# Mutating a nanobody against a Bartonella phage related protein

The target is a phage related protein from Bartonella, or possibly one domain of it.

Target sequence: MKADMDKIIREEARLIILKGLACERSETLSSAMIERLLYSYGIRRDRDFVHNELSWMEDQGAVTLKQMGSVFLRR

Starting nanobody, numbered sequentially like the target: QVQLVESGGGLVQPGGSLRLSCAASRSVSSLLLVGWYRQAPGKERESVASHYITGRTEYADSVKGRFTISRDNAKNTVYLQMNSLKPEDTAVYYCTTFSASDDQSSWGQGTQVTVSS

Predicted starting complex, target first:
Amino acid sequence: MKADMDKIIREEARLIILKGLACERSETLSSAMIERLLYSYGIRRDRDFVHNELSWMEDQGAVTLKQMGSVFLRR
Amino acid sequence: QVQLVESGGGLVQPGGSLRLSCAASRSVSSLLLVGWYRQAPGKERESVASHYITGRTEYADSVKGRFTISRDNAKNTVYLQMNSLKPEDTAVYYCTTFSASDDQSSWGQGTQVTVSS
Repeated sequence: MKADMDKIIREEARLIILKGLACERSETLSSAMIERLLYSYGIRRDRDFVHNELSWMEDQGAVTLKQMGSVFLRR
Repeated sequence: QVQLVESGGGLVQPGGSLRLSCAASRSVSSLLLVGWYRQAPGKERESVASHYITGRTEYADSVKGRFTISRDNAKNTVYLQMNSLKPEDTAVYYCTTFSASDDQSSWGQGTQVTVSS
């Protein structure tokens, strides 16, 4: 009911990121592009939120993070 | 702040159908979550259907296969199509939204649905 809205925000953000990566020819987005993508969906969260979600997704094997802030879809 | 006004409730026989509408005062296209709750007399309010900004939906087990939630961004309206209605679906139905950008939920005043022979 207060259905953890933070949990819902995180889940939707992850889906948006995955769909964004899948739509790119390179299956790659920079973290800055991911921030802008989330913002366009009304998910206006800071850089730390984005990095935490990307780290979680990498831990789950969904993406790969590189030192230059590039994010790759992992199959 | 989003203002929500429900309509479309009424009295219907078992097996019948109703379509609930929820008119929003702002665009529904940017709302992270839109949904329907219901509350029957003497029972706790329960989530019935949710539609997320990514397009995914969730339904209470008791309504799966019978109810369908949708958004019409052009009309700023959320719908709940209710088919194969049963007496146990009798309740007041509330429209709700959540805006991630405003970090705020909004609720309508409710519309009565009565399923009785």

Structures and outcomes are computed, not measured: each binding change reflects how a structure prediction model scores that variant's interface.

## The binder loops around target I8, I9 and E12

What does L32D+F98W do? Binder L32 in CDR1 touches target I8, I9, E12 and I43, while F98 in CDR3 touches target M5 and I9.

Prediction: The variant ranks lower than the starting design, which remains the reference. In a different pose, D32 only grazes target G42, and W98 keeps I9 but loses M5. Aspartate probably suits this largely nonpolar patch poorly, though either mutation could be responsible.

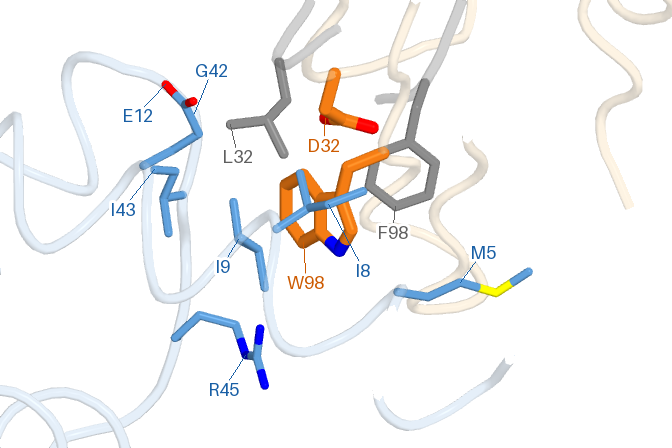
L32D+F98W near target M5, I8, I9 and I43, with old side chains gray, new ones orange and target residues blue. These views use one predicted model apiece and draw its polar contacts as dashes; the text follows the consensus of the predictions, so the two can differ.

How does Y52W+F98Q fare? Y52 in CDR2 lies against target I8 and E12, and F98 against target M5 and I9.

Prediction: Computed binding goes down sharply, and the binder cannot be placed reliably. Tryptophan may crowd the target helix, while glutamine may weaken a hydrophobic contact.

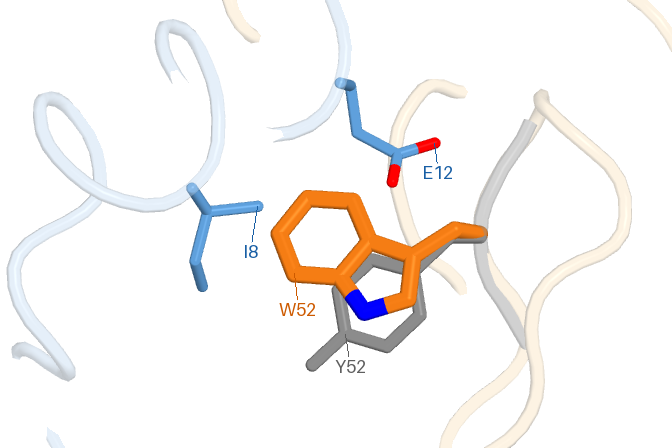
Y52W, laid onto the reference pose, beside target I8 and E12.

What follows from S30T+Y52Q+T54S+R56H? S30 in CDR1 brushes target Y41. In CDR2, Y52 touches target I8 and E12, T54 hydrogen-bonds to E12 and touches I16, and R56 forms salt bridges with E11 and E12.

Prediction: This variant comes out far behind, with no dependable pose. Mostly neutral histidine would probably weaken the salt bridges, but the four effects cannot be separated.

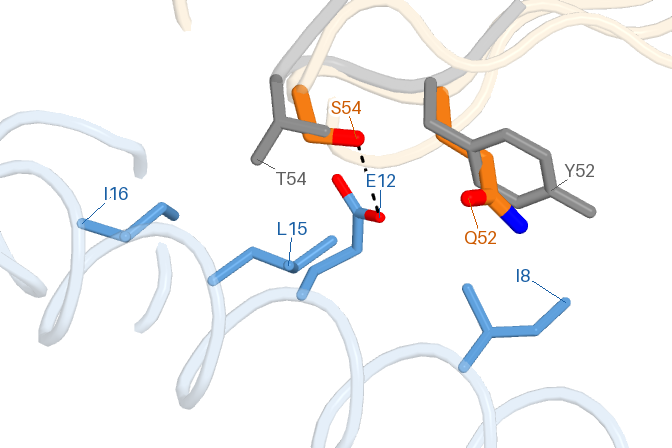
Y52Q+T54S near target I8, E12, L15 and I16.

Where does L32W+I53Y rank? L32 sits among target I8, I9, E12 and I43, and I53 in CDR2 rests on target Y41.

Prediction: It ranks far lower, and the model settles on no trustworthy arrangement. The two large rings may need more room than this surface offers.

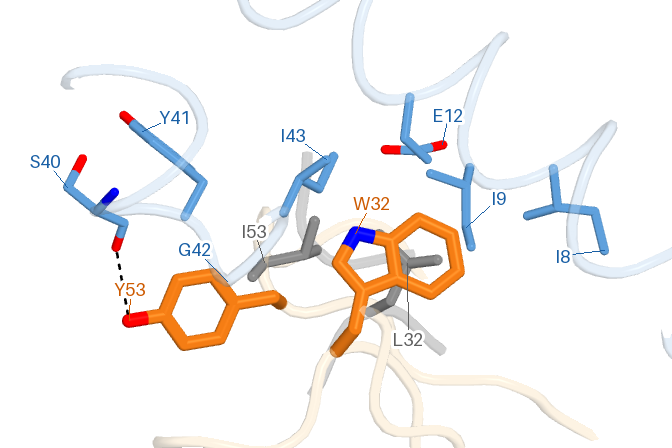
L32W+I53Y near target I8, I9, E12, Y41 and I43.

What happens with L32F+Y52A? Both original residues touch target I8 and E12, and L32 also reaches target I9 and I43.

Prediction: Computed binding goes up, and this variant becomes the reference. F32 keeps the leucine's partners, while A52 touches only target E12. Binder L33 gains target I8, and D103 forms a salt bridge with target R45, although R56 loses its bridge to E12 and binder E58 approaches the like-charged E11. Shrinking one side chain while enlarging the other may let the loops settle better against the helix.

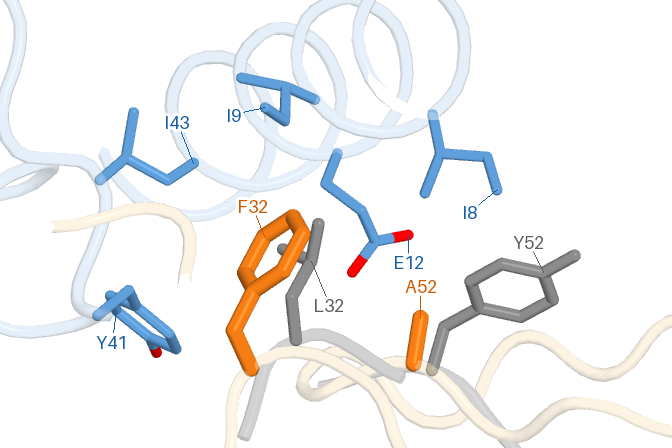
L32F+Y52A beside target I8, I9, E12 and I43.

How does F32L+A52F+E58N+S105Q compare? F32 touches target I8, I9, E12 and I43, and A52 touches E12. E58 in CDR2 lies near target E11, while S105 in CDR3 has no stable contact.

Prediction: The variant is far inferior by the score. L32 lacks the contact with target I8, which F52 takes up, and Q105 reaches target M1 and M5. N58 removes one like-charge pairing and R56 regains target E12, but binder D103 now nears target D6. Returning to leucine at 32 and a ring at 52 plausibly undoes the earlier fit, though the contacts hardly explain so large a drop.

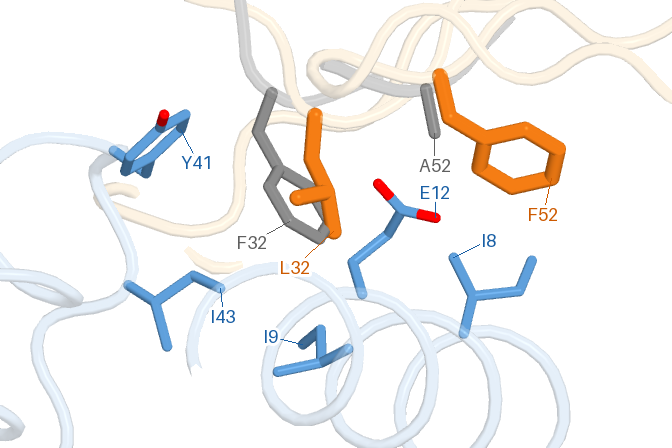
F32L+A52F beside target I8, I9, E12 and I43.

## The target surface from Y39 to R44

What is the effect of L33F+I53P+E58P+S101I? L33 in CDR1 touches target M5 and I8, I53 touches target Y41, and E58 is near target E11. S101 in CDR3 shares a backbone hydrogen bond with target G42 and leans on R44.

Prediction: The variant comes out ahead, and all four mutations join the reference. The pose shifts, with F33 spanning target M5, I8, I9, E12 and I43 as F32 gives up the last three. P53 touches target E12, and P58 only skims I8. I101 lies against target Y39 and G42 and makes a backbone hydrogen bond to R44. Binder L31 gains target Y41 and G42, and framework Y37 gains M1. Broader hydrophobic coverage and removal of the charge at 58 may both contribute.

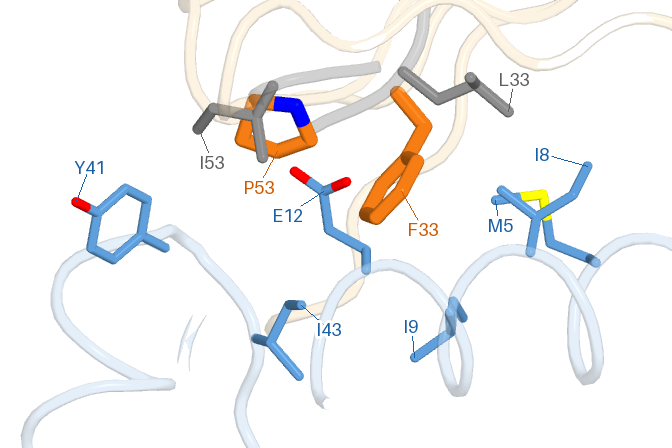
L33F+I53P with target M5, I8, I9, E12, Y41 and I43.

What comes of L31F+F33L+P58D+I101S? L31 in CDR1 touches target Y41 and G42, F33 covers the patch around target I9, P58 skims I8, and I101 meets Y39 and G42.

Prediction: Computed binding goes far down, leaving the pose uncertain. Reverting positions 33 and 101 probably sacrifices nonpolar contact, and D58 may restore the repulsion from target E11.

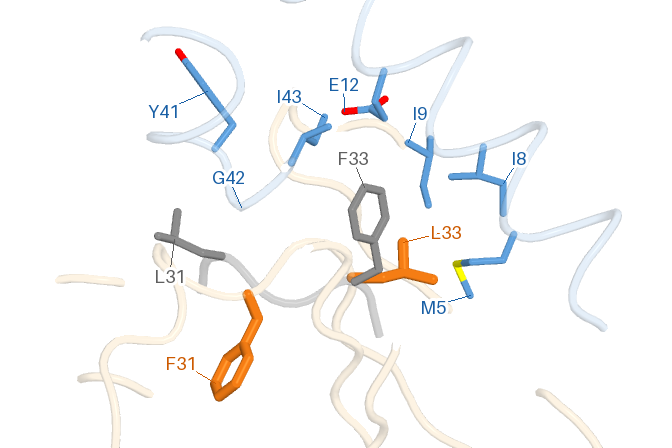
L31F+F33L near target M5, I9, Y41, G42 and I43.

## CDR2 and the target glutamates

How does A52R+T54R+R56E+F98I rank? A52 touches target E12, and T54 hydrogen-bonds to it while touching target L15, I16 and Y41. R56 pairs with target E11 and touches L15, and F98 covers target M5 and I9.

Prediction: It ranks far lower and yields no reliable complex. Although arginine complements glutamate in charge, positions 52 and 54 may lack room for it, and E56 would likely repel target E11.

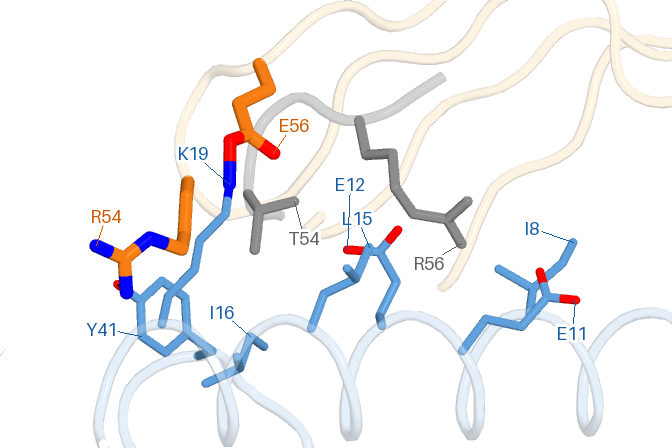
T54R+R56E near target E11, E12, L15 and I16.

What about T54V+R56M+F98G+D103E? T54 hydrogen-bonds to target E12, R56 pairs with target E11, F98 covers target M5 and I9, and D103 in CDR3 pairs with target R45.

Prediction: This variant falls far behind, and its placement is unresolved. Valine lacks threonine's hydroxyl, methionine lacks arginine's charge and glycine has no side chain, so several losses may add up.

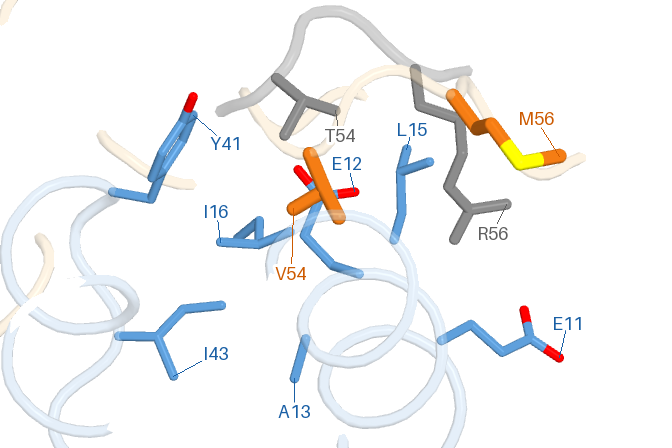
T54V+R56M, laid onto the reference pose, near target E11, E12, L15 and I16.

What does A52K+T54Y change? Both original residues touch target E12, and T54 hydrogen-bonds to it through both backbone and side chain.

Prediction: By the score, the variant is far inferior. K52 touches target I8 and E12 without forming a salt bridge. Y54 keeps the backbone bond and touches target L15, I16 and K19, but loses the side-chain bond. The pose shifts: F32 gains target I8, I9 and E12, while L31 leaves Y41 and G42 and F33 leaves I8. The larger side chains seem to displace the binder.

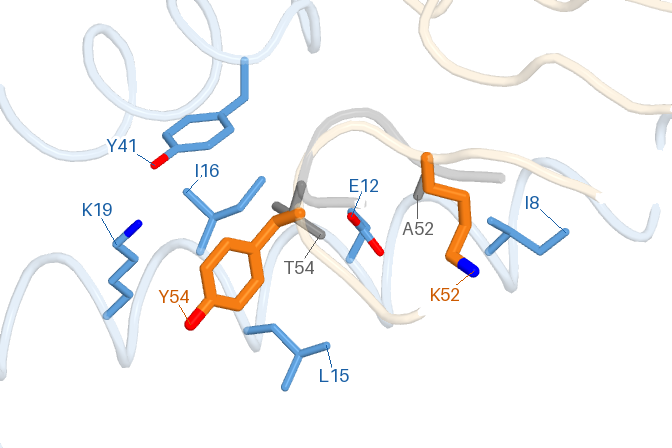
A52K+T54Y beside target I8, E12, L15, I16 and K19.

## Across the target's helix and loop

How does F33W+P53N+A100N+I101W fare? F33 covers the patch around target I9, and P53 touches target E12. A100 in CDR3 touches target I43 and makes backbone hydrogen bonds to R44 and R45, while I101 meets target Y39, G42 and R44.

Prediction: Computed binding drops steeply, and no credible pose emerges. All four side chains grow, so crowding is a plausible cause.

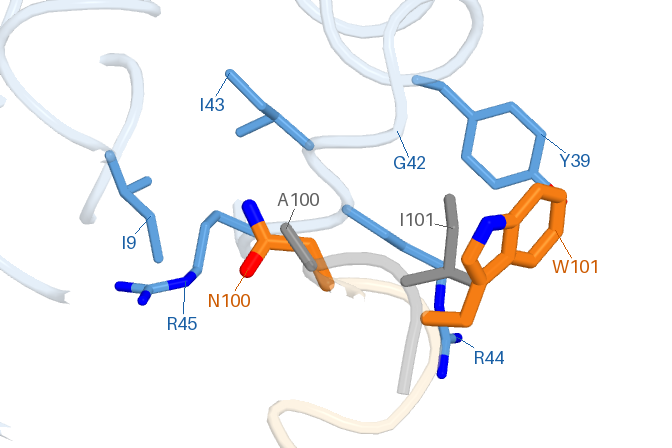
A100N+I101W near target Y39, G42, I43, R44 and R45.

Where does T54S+P58M stand? T54 hydrogen-bonds to target E12 and touches L15, I16 and Y41, whereas P58 scarcely reaches target I8.

Prediction: It ranks about level with the reference and is not carried forward. S54 keeps a side-chain hydrogen bond to target E12 and contact with Y41, and M58 rests on target I8. Among other changes, A100 gains target I9 and R56 loses its salt bridge to E11. A small hydroxyl side chain may suffice at 54, although the methionine could be offsetting a loss.

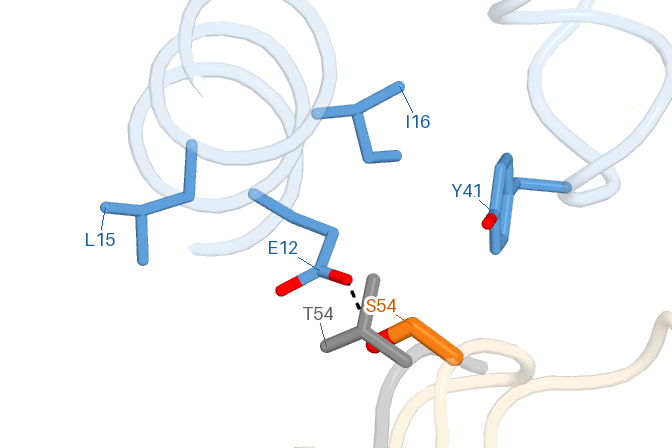
T54S beside target E12, L15, I16 and Y41.

What results from L31F+A100L? L31 lies on target Y41 and G42, and A100 touches target I43 while its backbone bonds to R44 and R45.

Prediction: The variant comes out far behind, without a dependable pose. Leucine may hold the CDR3 backbone away from the target loop, but L31F, also present in an earlier steep drop, could equally be responsible.

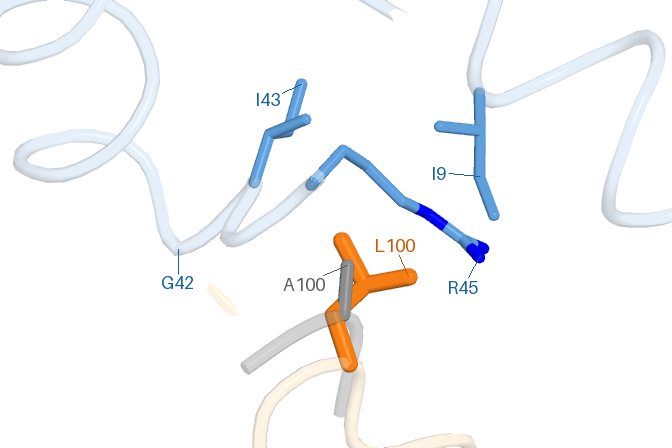
A100L near target I9, G42, I43 and R45.

How does F33W+I101G compare? F33 touches target M5, I8, I9, E12 and I43, and I101 touches target Y39 and G42 while bonding to R44.

Prediction: It ranks far lower, and the model cannot position it with confidence. Tryptophan may overfill the site at 33, while glycine removes nonpolar contact and may loosen CDR3.

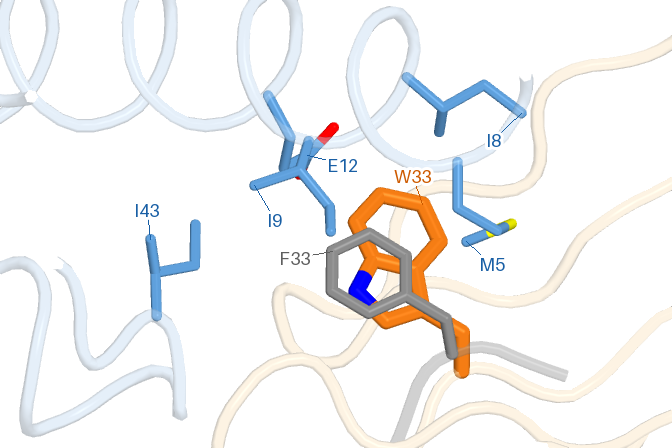
F33W among target M5, I8, I9, E12 and I43.

What does L31K+R56Y+F98Y+D103K do? L31 touches target Y41 and G42, F98 touches target M5 and I9, and R56 and D103 form salt bridges with target E11 and R45, respectively.

Prediction: Computed binding goes down by a wide margin. K31 and Y98 keep their predecessors' partners, and Y56 trades the salt bridge for a hydrogen bond to target E11. K103 makes no lasting contact, and A100 loses its backbone bonds to target R44 and R45. The charge reversal at 103 may push CDR3 off that loop, though it is not tested alone.

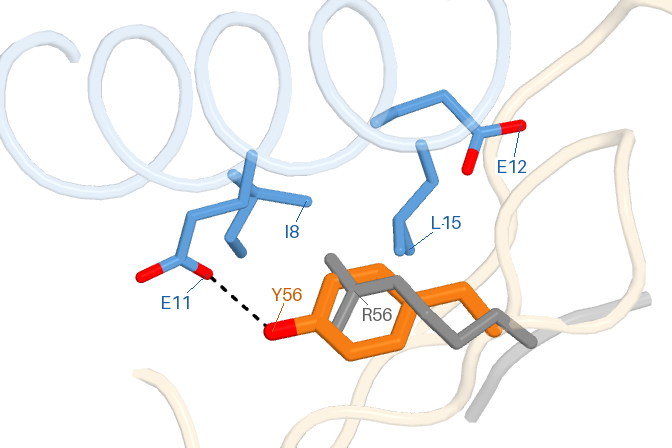
R56Y beside target I8, E11, E12 and L15.

## The whole interface

The best design carries L32F+Y52A and L33F+I53P+E58P+S101I. It ranks far higher than the start, and its interface is predicted with confidence.

Final sequence: QVQLVESGGGLVQPGGSLRLSCAASRSVSSLFFVGWYRQAPGKERESVASHAPTGRTPYADSVKGRFTISRDNAKNTVYLQMNSLKPEDTAVYYCTTFSAIDDQSSWGQGTQVTVSS

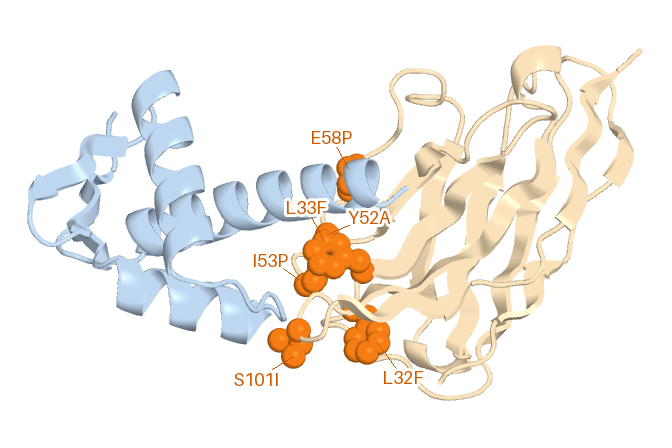
The final complex, with the target pale blue, the binder pale orange and side chains that differ from the start as orange spheres.

The predictions favor hydrophobic cover for target M5, I8, I9 and I43, supplied by binder F33 and F98, with L31 and I101 against target Y39, Y41 and G42. Facing target E12, they favor compact CDR2 residues: A52, introduced together with F32, then P53 and a small hydroxyl side chain at 54. In CDR3, a small A100 bonds through its backbone to target R44 and R45, and acidic D103 pairs with R45. Binder R56 complements target E11, though one variant loses that bridge without falling behind. Framework Y37, S47 and W107 add contacts around target M1 and D4.

The predictions disfavor long or bulky residues at binder positions 52 and 54, tryptophan at 32 or 33, loss of the ring at 98, and like charges facing target E11 or R45. Every variant combines mutations, so these preferences for individual positions remain inferences.